Student: The target is a histidine kinase from Actinomycetota: MLAAGGLGAAVWTLGRRSPIPVEVDVRMDGRLPEPIEVGAYYVVAEALTNAVKHAEATSIVVDIEAADEEVRIRVEDDGVGGAEFARGSGLIGLRDRVESLGGRISLQSKRGAGTLLSVELPLSPDGAALAR

The starting binder is an antibody Fv: VH: EVQLQQFGAELVKPGASVKISCKASGYTSTDGEMDWVKQSHGKSLEWIGDIVPLVGDTVYNQKFKGKATLTVDKSSSTAYMELRSLTSEDTAIYYCARIYSEDDIHWGQGTSVTVSS VL: DIVMTQSPSSLSVSAGEKVTMSCKSSQSHSLNNLLDKYLAWYQQKPGQPPKLLISGASNRVSGVPDRFTGSGSGTDFTLTISSVQAEDLAVYYCQNALYVPPTFGAGTKLELK

Predicted starting complex, target first:
Amino acid sequence: MLAAGGLGAAVWTLGRRSPIPVEVDVRMDGRLPEPIEVGAYYVVAEALTNAVKHAEATSIVVDIEAADEEVRIRVEDDGVGGAEFARGSGLIGLRDRVESLGGRISLQSKRGAGTLLSVELPLSPDGAALAR
Amino acid sequence: EVQLQQFGAELVKPGASVKISCKASGYTSTDGEMDWVKQSHGKSLEWIGDIVPLVGDTVYNQKFKGKATLTVDKSSSTAYMELRSLTSEDTAIYYCARIYSEDDIHWGQGTSVTVSS
Amino acid sequence: DIVMTQSPSSLSVSAGEKVTMSCKSSQSHSLNNLLDKYLAWYQQKPGQPPKLLISGASNRVSGVPDRFTGSGSGTDFTLTISSVQAEDLAVYYCQNALYVPPTFGAGTKLELK
Repeated sequence: MLAAGGLGAAVWTLGRRSPIPVEVDVRMDGRLPEPIEVGAYYVVAEALTNAVKHAEATSIVVDIEAADEEVRIRVEDDGVGGAEFARGSGLIGLRDRVESLGGRISLQSKRGAGTLLSVELPLSPDGAALAR
Repeated sequence: EVQLQQFGAELVKPGASVKISCKASGYTSTDGEMDWVKQSHGKSLEWIGDIVPLVGDTVYNQKFKGKATLTVDKSSSTAYMELRSLTSEDTAIYYCARIYSEDDIHWGQGTSVTVSS
Repeated sequence: DIVMTQSPSSLSVSAGEKVTMSCKSSQSHSLNNLLDKYLAWYQQKPGQPPKLLISGASNRVSGVPDRFTGSGSGTDFTLTISSVQAEDLAVYYCQNALYVPPTFGAGTKLELK
């Protein structure tokens, strides 16, 4: 387990605050640009809230990895599945947040198989330029 | 090395408020989380709440909601706790603790708050 | 709130003796020993802030002498000092940080005879 300051510590705190168990694994060297760190924090916070409210899960795994051009975020639960962007009001908001940062979001949530939420946020200037 | 600076003592009157500070050095203002802990004389430690400096989010022990307010000033790397409507029950030592991971925790020396009539 | 119960409340021992102290959690609802990951032991000497000794029930923090050993799982945890030294005179607290609010035990006071 890697513990980076900033985002890593903040996400660890989110896991500790959760009403159901969360395992956090953060793999990155040093800090990310602050807007990306803040964005990633809220992505995880909103994903955890959705998992707690909808999944009947007994555990959640949060995995964050920084690569050269993007940060990858995965939130997986062992709950009931069946989540969709169309009906989870928090999931629509989460998609809007990810897209406003120039990122991508996907959801694997077949009924009975839990939910895996995957988010990629760009670290490149092209990502920031897309907002214009 | 990370150090947390707290002032050693505050003498205050019942009904007043006090704002105590915890200044971090050696780390950026957005690193980690800041926890606040109360220790009354001869008693164990009580967690008051935490704040994540990166975003300013707080969580409070229900016992201290309405009593304590946690804030941070990113520009000065200083966390604050305001205690309001003070009574003799609030007389205690108040610690701040900066947490970076499960085994990377730094404590301040504590601020002694005495509420006397 | 999870109640952490420590025993004994105090110990009086001679230098060089082995001591063992207990910490029990009121949490009856087990989640595959998750509390083990969030169980900590602190040492507090008079006039000083708490000092973290053990994280994750058994992980000795850097700089803590080898004579300190944490063990246990589930709801029953133990701190052992294999050969007590004068500098170990303190109050020892266990802490559960799994849920909000994190809670501390009442402490075990270690005194030298």

Where do they meet?

Tutor: On a mostly helical surface. The heavy chain faces target Arg16, Arg17 and Arg31, along with Trp12, Val38, Tyr41 and Tyr42, while the light chain reaches toward target Pro21 and Glu23. Numbering runs sequentially along each chain, not by an antibody scheme. All structures and binding effects here are computed, not measured.

Student: What happens in the first step, heavy Val55Pro with heavy Thr58Ile?

Tutor: Predicted binding is much weaker, so the starting design remains the current lead. In CDR-H2, heavy Val55 rests against target Val38, Tyr41 and Tyr42, whereas proline keeps only the tyrosines. Heavy position 58 loses a faint contact with target Arg17. Proline may fit the hydrophobic patch poorly or constrain the loop, but neither mutation is tested alone.

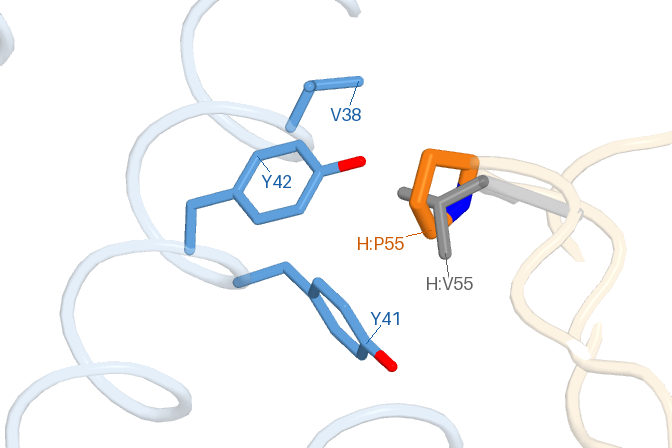
Heavy Val55Pro beside target Val38, Tyr41 and Tyr42, with the old side chain gray, the new one orange and target residues blue. Here and below, any dashes link polar atoms that lie close in one sampled model; the text counts only contacts that most of the models share.

Student: What about heavy Leu54Asp, next door?

Tutor: The calculation strongly disfavors it. Heavy Leu54 lies against target Glu37 and Val38. The variant has no reliable pose, so its contacts are unknown, but aspartate plausibly gives up hydrophobic packing while bringing a negative charge toward a glutamate.

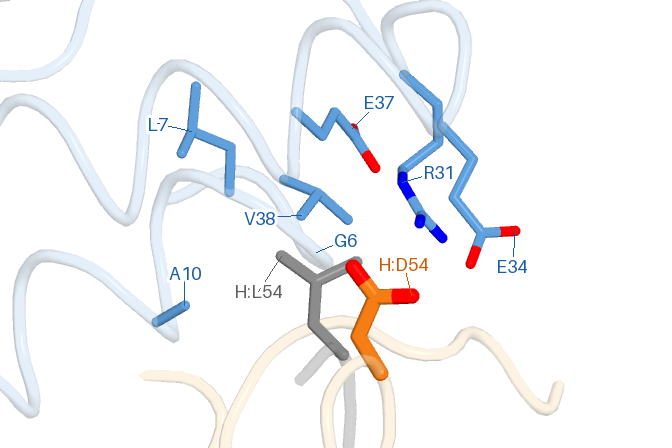
Heavy Leu54Asp laid onto the earlier design's pose, near target Ala10, Glu34, Glu37 and Val38.

Student: And heavy Ser101Asn with light Leu35Val?

Tutor: Predicted binding is much stronger, and this becomes the current lead. In CDR-H3, heavy Ser101 has no lasting contact, but asparagine settles against target Trp12. That tryptophan also gains a hydrogen bond from heavy Glu102 and packing from light Tyr38, while light Tyr99 forms a backbone-to-backbone hydrogen bond with target Arg16.

In exchange, the salt bridges from heavy Asp35 to target Arg16 and from light Lys37 to target Glu23 disappear, as does a backbone hydrogen bond between heavy Asp57 and target Arg17. Enclosing the large indole ring probably outweighs these losses. Light position 35 makes no steady contact before or after, though it could contribute indirectly.

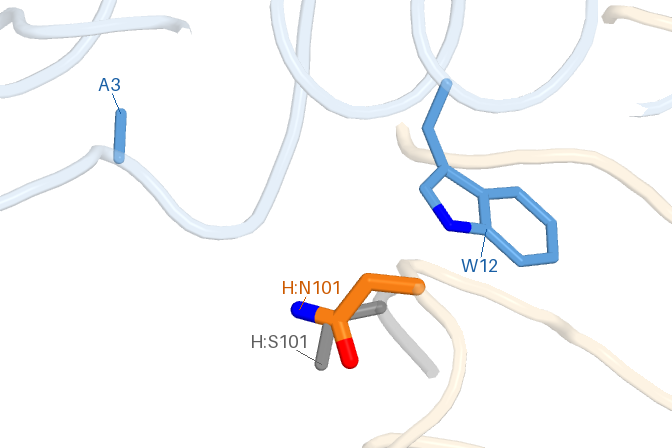
Heavy Ser101Asn with target Ala3 and Trp12.

Student: With both mutations carried forward, what does heavy Asp50Asn do?

Tutor: It makes predicted binding far weaker. Heavy Asp50 forms salt bridges with both target Arg16 and Arg17, while asparagine offers only a hydrogen bond to the latter. Heavy Asp57 also loses its salt bridge to target Arg17, and heavy Asn101 comes off target Trp12. Since the two side chains are nearly the same size, the missing charge is the likely cause.

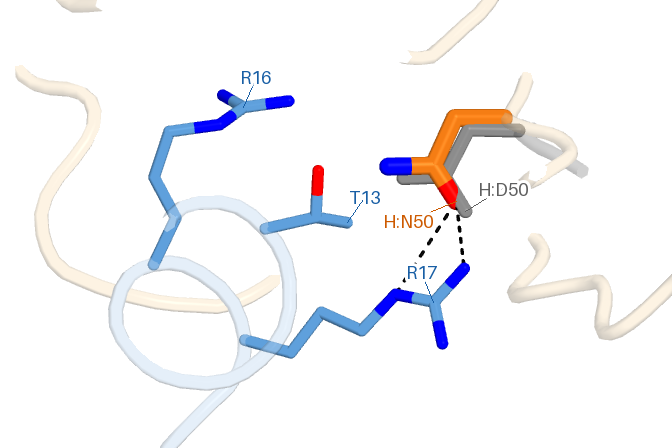
Heavy Asp50Asn with target Thr13, Arg16 and Arg17.

Student: How does heavy Asn101Phe fare with light Leu31Lys?

Tutor: The pair is disfavored by the calculation. Phenylalanine keeps target Trp12 and adds target Met1, Ala3 and Gly8, but hydrogen bonds from heavy Glu102 to target Trp12 and from heavy Asp31 to target Gly6 are lost. Light Leu31 leans on target Pro21, whereas lysine only grazes target Thr58 and Ser59. Either mutation could be responsible, and a wider contact at one position need not improve the whole interface.

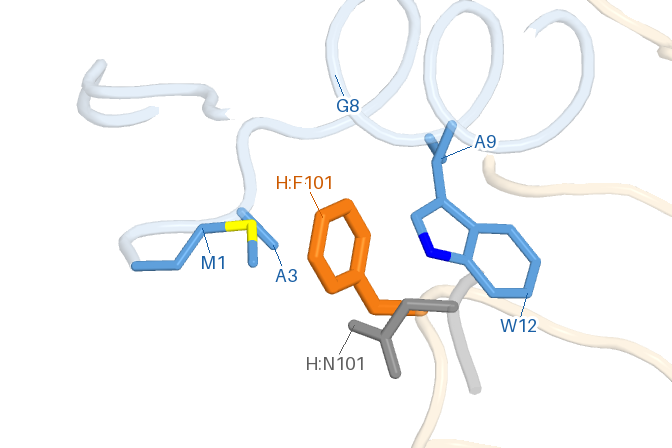
Heavy Asn101Phe among target Met1, Ala3, Gly8, Ala9 and Trp12.

Student: What comes of light Leu34Asn?

Tutor: Predicted binding is essentially unchanged, and the current lead stays. The leucine, in CDR-L1, sits against target Pro21, while asparagine just brushes target Glu23. This hydrophobic contact seems dispensable.

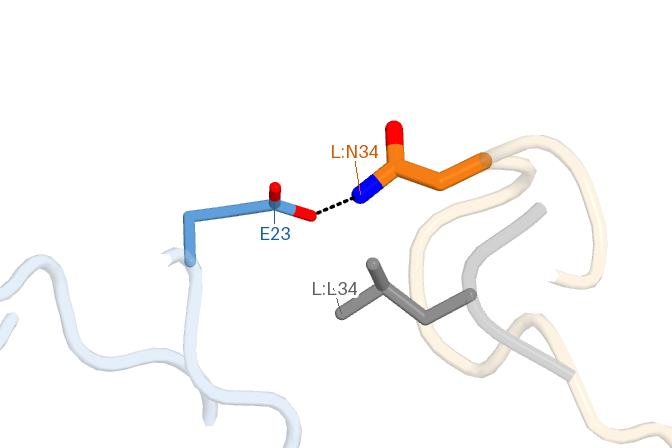
Light Leu34Asn near target Glu23, with the old binder laid onto the new pose.

Student: And heavy Asp35Tyr together with heavy Asp57Asn?

Tutor: That step is strongly disfavored by the calculation. In the current lead, heavy Asp35 has no stable contact, but heavy Asp57 forms a salt bridge with target Arg17 and both hydrogen bonds and packs with target Tyr41. The variant cannot be placed with confidence. Removing two negative charges near the arginines may hurt, as may the tyrosine's bulk, and these effects cannot be separated.

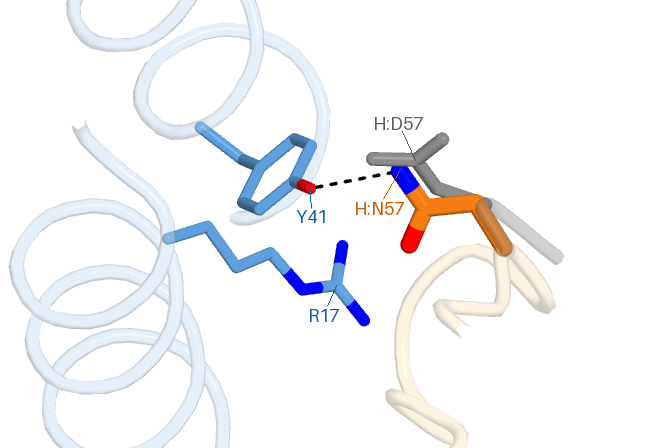
Heavy Asp57Asn with target Arg17 and Tyr41.

Student: What does light Tyr99Met do in CDR-L3?

Tutor: It leaves predicted binding about level and is not kept. Besides its backbone bond to target Arg16, the tyrosine lies along target Ser18, Pro19 and Ile20. Methionine only skims target Arg16 and Ser18, and hydrogen bonds from heavy Thr28 and Asp31 also go. The contacts do not explain why these losses cost so little.

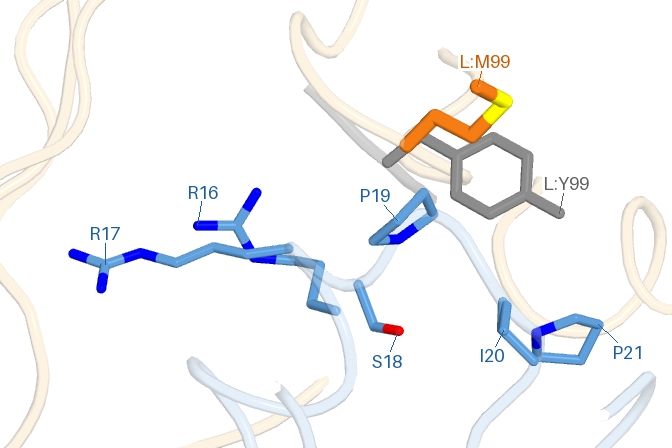
Light Tyr99Met beside the target stretch from Arg16 to Pro21.

Student: How about heavy Gly32Leu in CDR-H1?

Tutor: Predicted binding is weaker. The glycine lightly touches target Gly6 and Ala9, and leucine makes similarly faint contact with target Ala4 and Ala9. The pose shifts, heavy Thr28 and Thr30 lose their hydrogen bonds to target Arg31, and heavy Leu54 trades target Val38 for Ala10. There may be too little room for a larger residue against this helix.

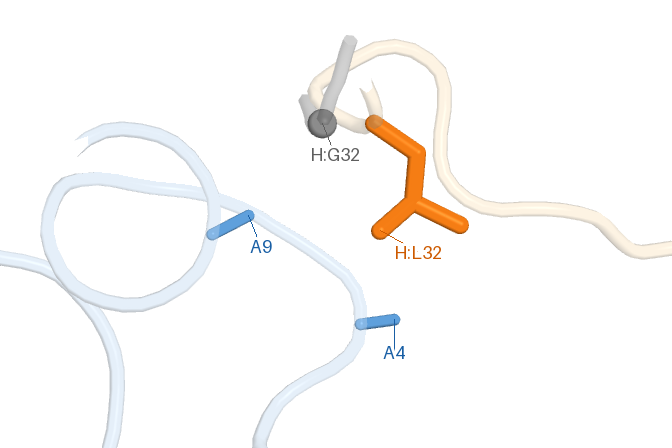
Heavy Gly32Leu with target Ala4 and Ala9.

Student: And heavy Gly32Pro with light Tyr38Asn?

Tutor: The calculation disfavors this too. Proline grazes target Ala9, and the same threonine bonds to target Arg31 vanish. Light Tyr38 nestles against target Trp12 and Arg16, while the shorter asparagine holds neither. This fits a preference for glycine at heavy 32, although losing the aromatic ring could also account for it.

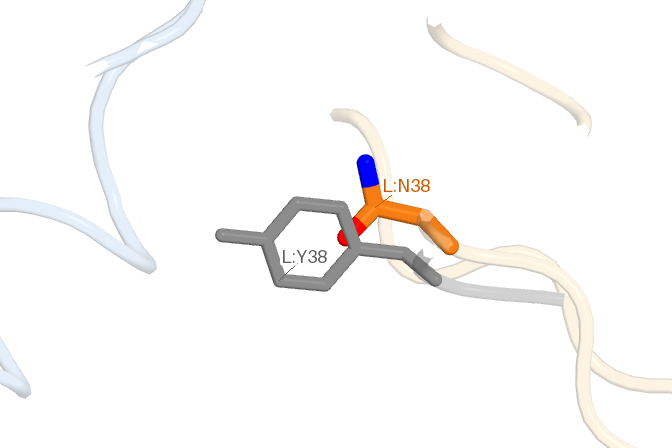
Light Tyr38Asn, with the old binder laid onto the new pose and no target residue close enough to draw.

Student: What about heavy Tyr100Phe with light Tyr99Ala?

Tutor: There is no clear change in predicted binding, so neither is kept. Heavy Tyr100 rests on target Gly5, whereas phenylalanine only brushes target Ala9 and Trp12. Light Ala99 gives up the packing along target Ser18 to Ile20 but retains the backbone bond to target Arg16, again suggesting that the ring there adds little.

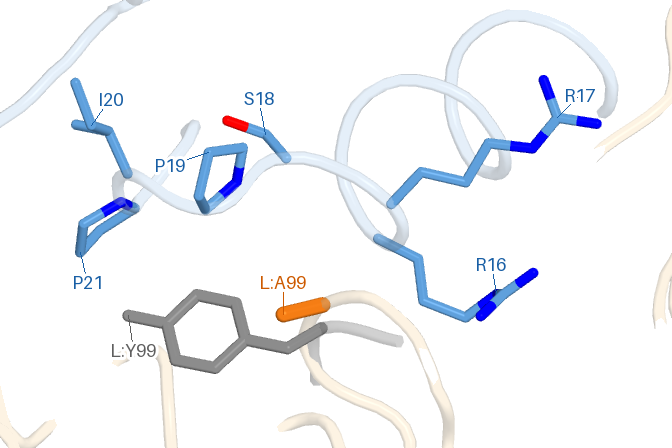
Light Tyr99Ala beside target Arg16 through Pro21.

Student: And light Tyr99Gly?

Tutor: Predicted binding is stronger, making this the current lead. Glycine also gives up the ring's packing, but it keeps the backbone-to-backbone bond and adds another hydrogen bond from its backbone to target Arg16. Methionine brings no gain, nor does alanine in its paired step, so removing the ring seems insufficient. Glycine's flexibility may let the backbone turn toward the arginine.

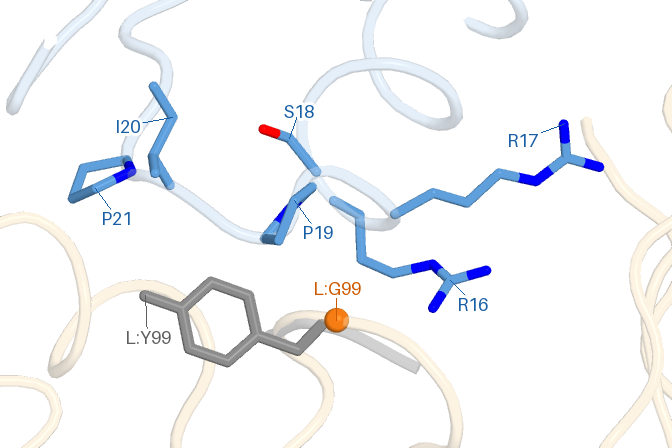
Light Tyr99Gly beside target Arg16 through Pro21.

Student: From there, what do heavy Val52Ile and light Ser30Lys do?

Tutor: The calculation has no real preference, and the current lead stands. Heavy Val52 contacts target Ala10, Thr13 and Tyr41. Isoleucine keeps these and also reaches target Arg17. Light position 30 has no persistent contact either way.

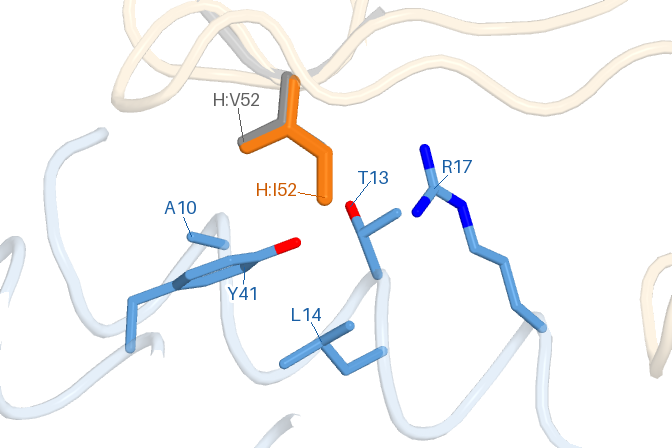
Heavy Val52Ile with target Ala10, Thr13, Leu14, Arg17 and Tyr41.

Student: What about heavy Val52Ile alone?

Tutor: Predicted binding again holds steady, so valine stays. The same added contact with target Arg17 appears, suggesting that the site accepts an extra carbon without rewarding it. Comparing the two steps implies that light Ser30Lys is roughly neutral as well.

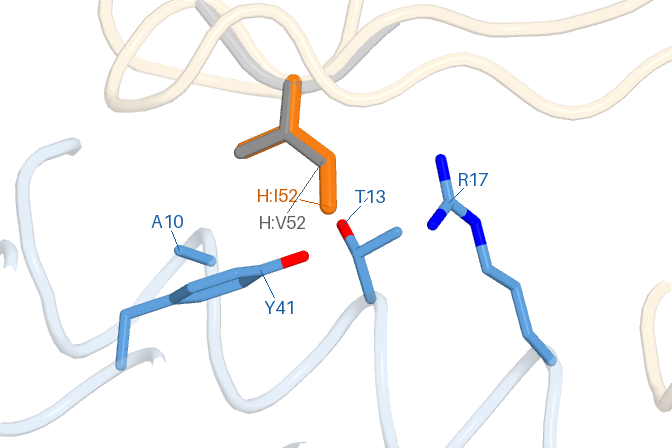
Heavy Val52Ile with target Ala10, Thr13, Arg17 and Tyr41.

Student: And heavy Thr28Asn with heavy Tyr100Phe?

Tutor: The pair is neutral in the calculation and is not carried forward. Heavy Thr28 has no steady contact in the current lead, and asparagine restores a hydrogen bond to target Arg31. At heavy 100, packing moves from target Gly5 to Ala4. The new bond may do little more than replace one with water.

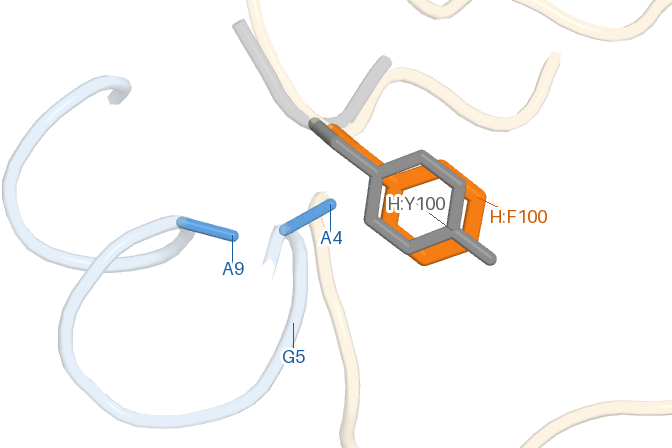
Heavy Tyr100Phe with target Ala4, Gly5 and Ala9.

Student: Which design comes out best overall?

Tutor: The one carrying heavy Ser101Asn, light Leu35Val and light Tyr99Gly. Its predicted binding is much stronger than the starting design's, and its interface is modelled with confidence.

Its sequence is: VH: EVQLQQFGAELVKPGASVKISCKASGYTSTDGEMDWVKQSHGKSLEWIGDIVPLVGDTVYNQKFKGKATLTVDKSSSTAYMELRSLTSEDTAIYYCARIYNEDDIHWGQGTSVTVSS VL: DIVMTQSPSSLSVSAGEKVTMSCKSSQSHSLNNLVDKYLAWYQQKPGQPPKLLISGASNRVSGVPDRFTGSGSGTDFTLTISSVQAEDLAVYYCQNALGVPPTFGAGTKLELK

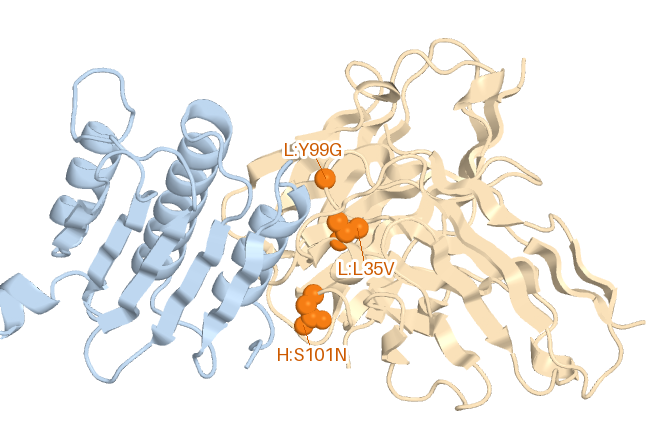
The whole final complex, with the target pale blue, the binder pale orange and side chains that differ from the start as orange spheres.

Student: So what does this target want from a binder?

Tutor: The predictions favor acidic side chains around target Arg16 and Arg17. Heavy Asp50 has the clearest evidence, with heavy Glu33 and Asp57 adding salt bridges and light Gly99 offering its backbone. They favor hydrophobic heavy Leu54 and Val55 against the helix bearing target Val38, with either valine or isoleucine at heavy 52. They also favor surrounding target Trp12 with heavy Ile99, Asn101 and Glu102 and light Tyr38, though those contributions are not isolated. Heavy Asp31 pairs with target Arg31, and glycine appears to suit heavy 32 beside it.

The predictions argue against neutralizing heavy Asp50, putting an acid at heavy 54 or adding bulk at heavy 32. From paired mutations, and so less certainly, they also discourage proline at heavy 55, neutralizing heavy Asp57 and removing the ring of light Tyr38.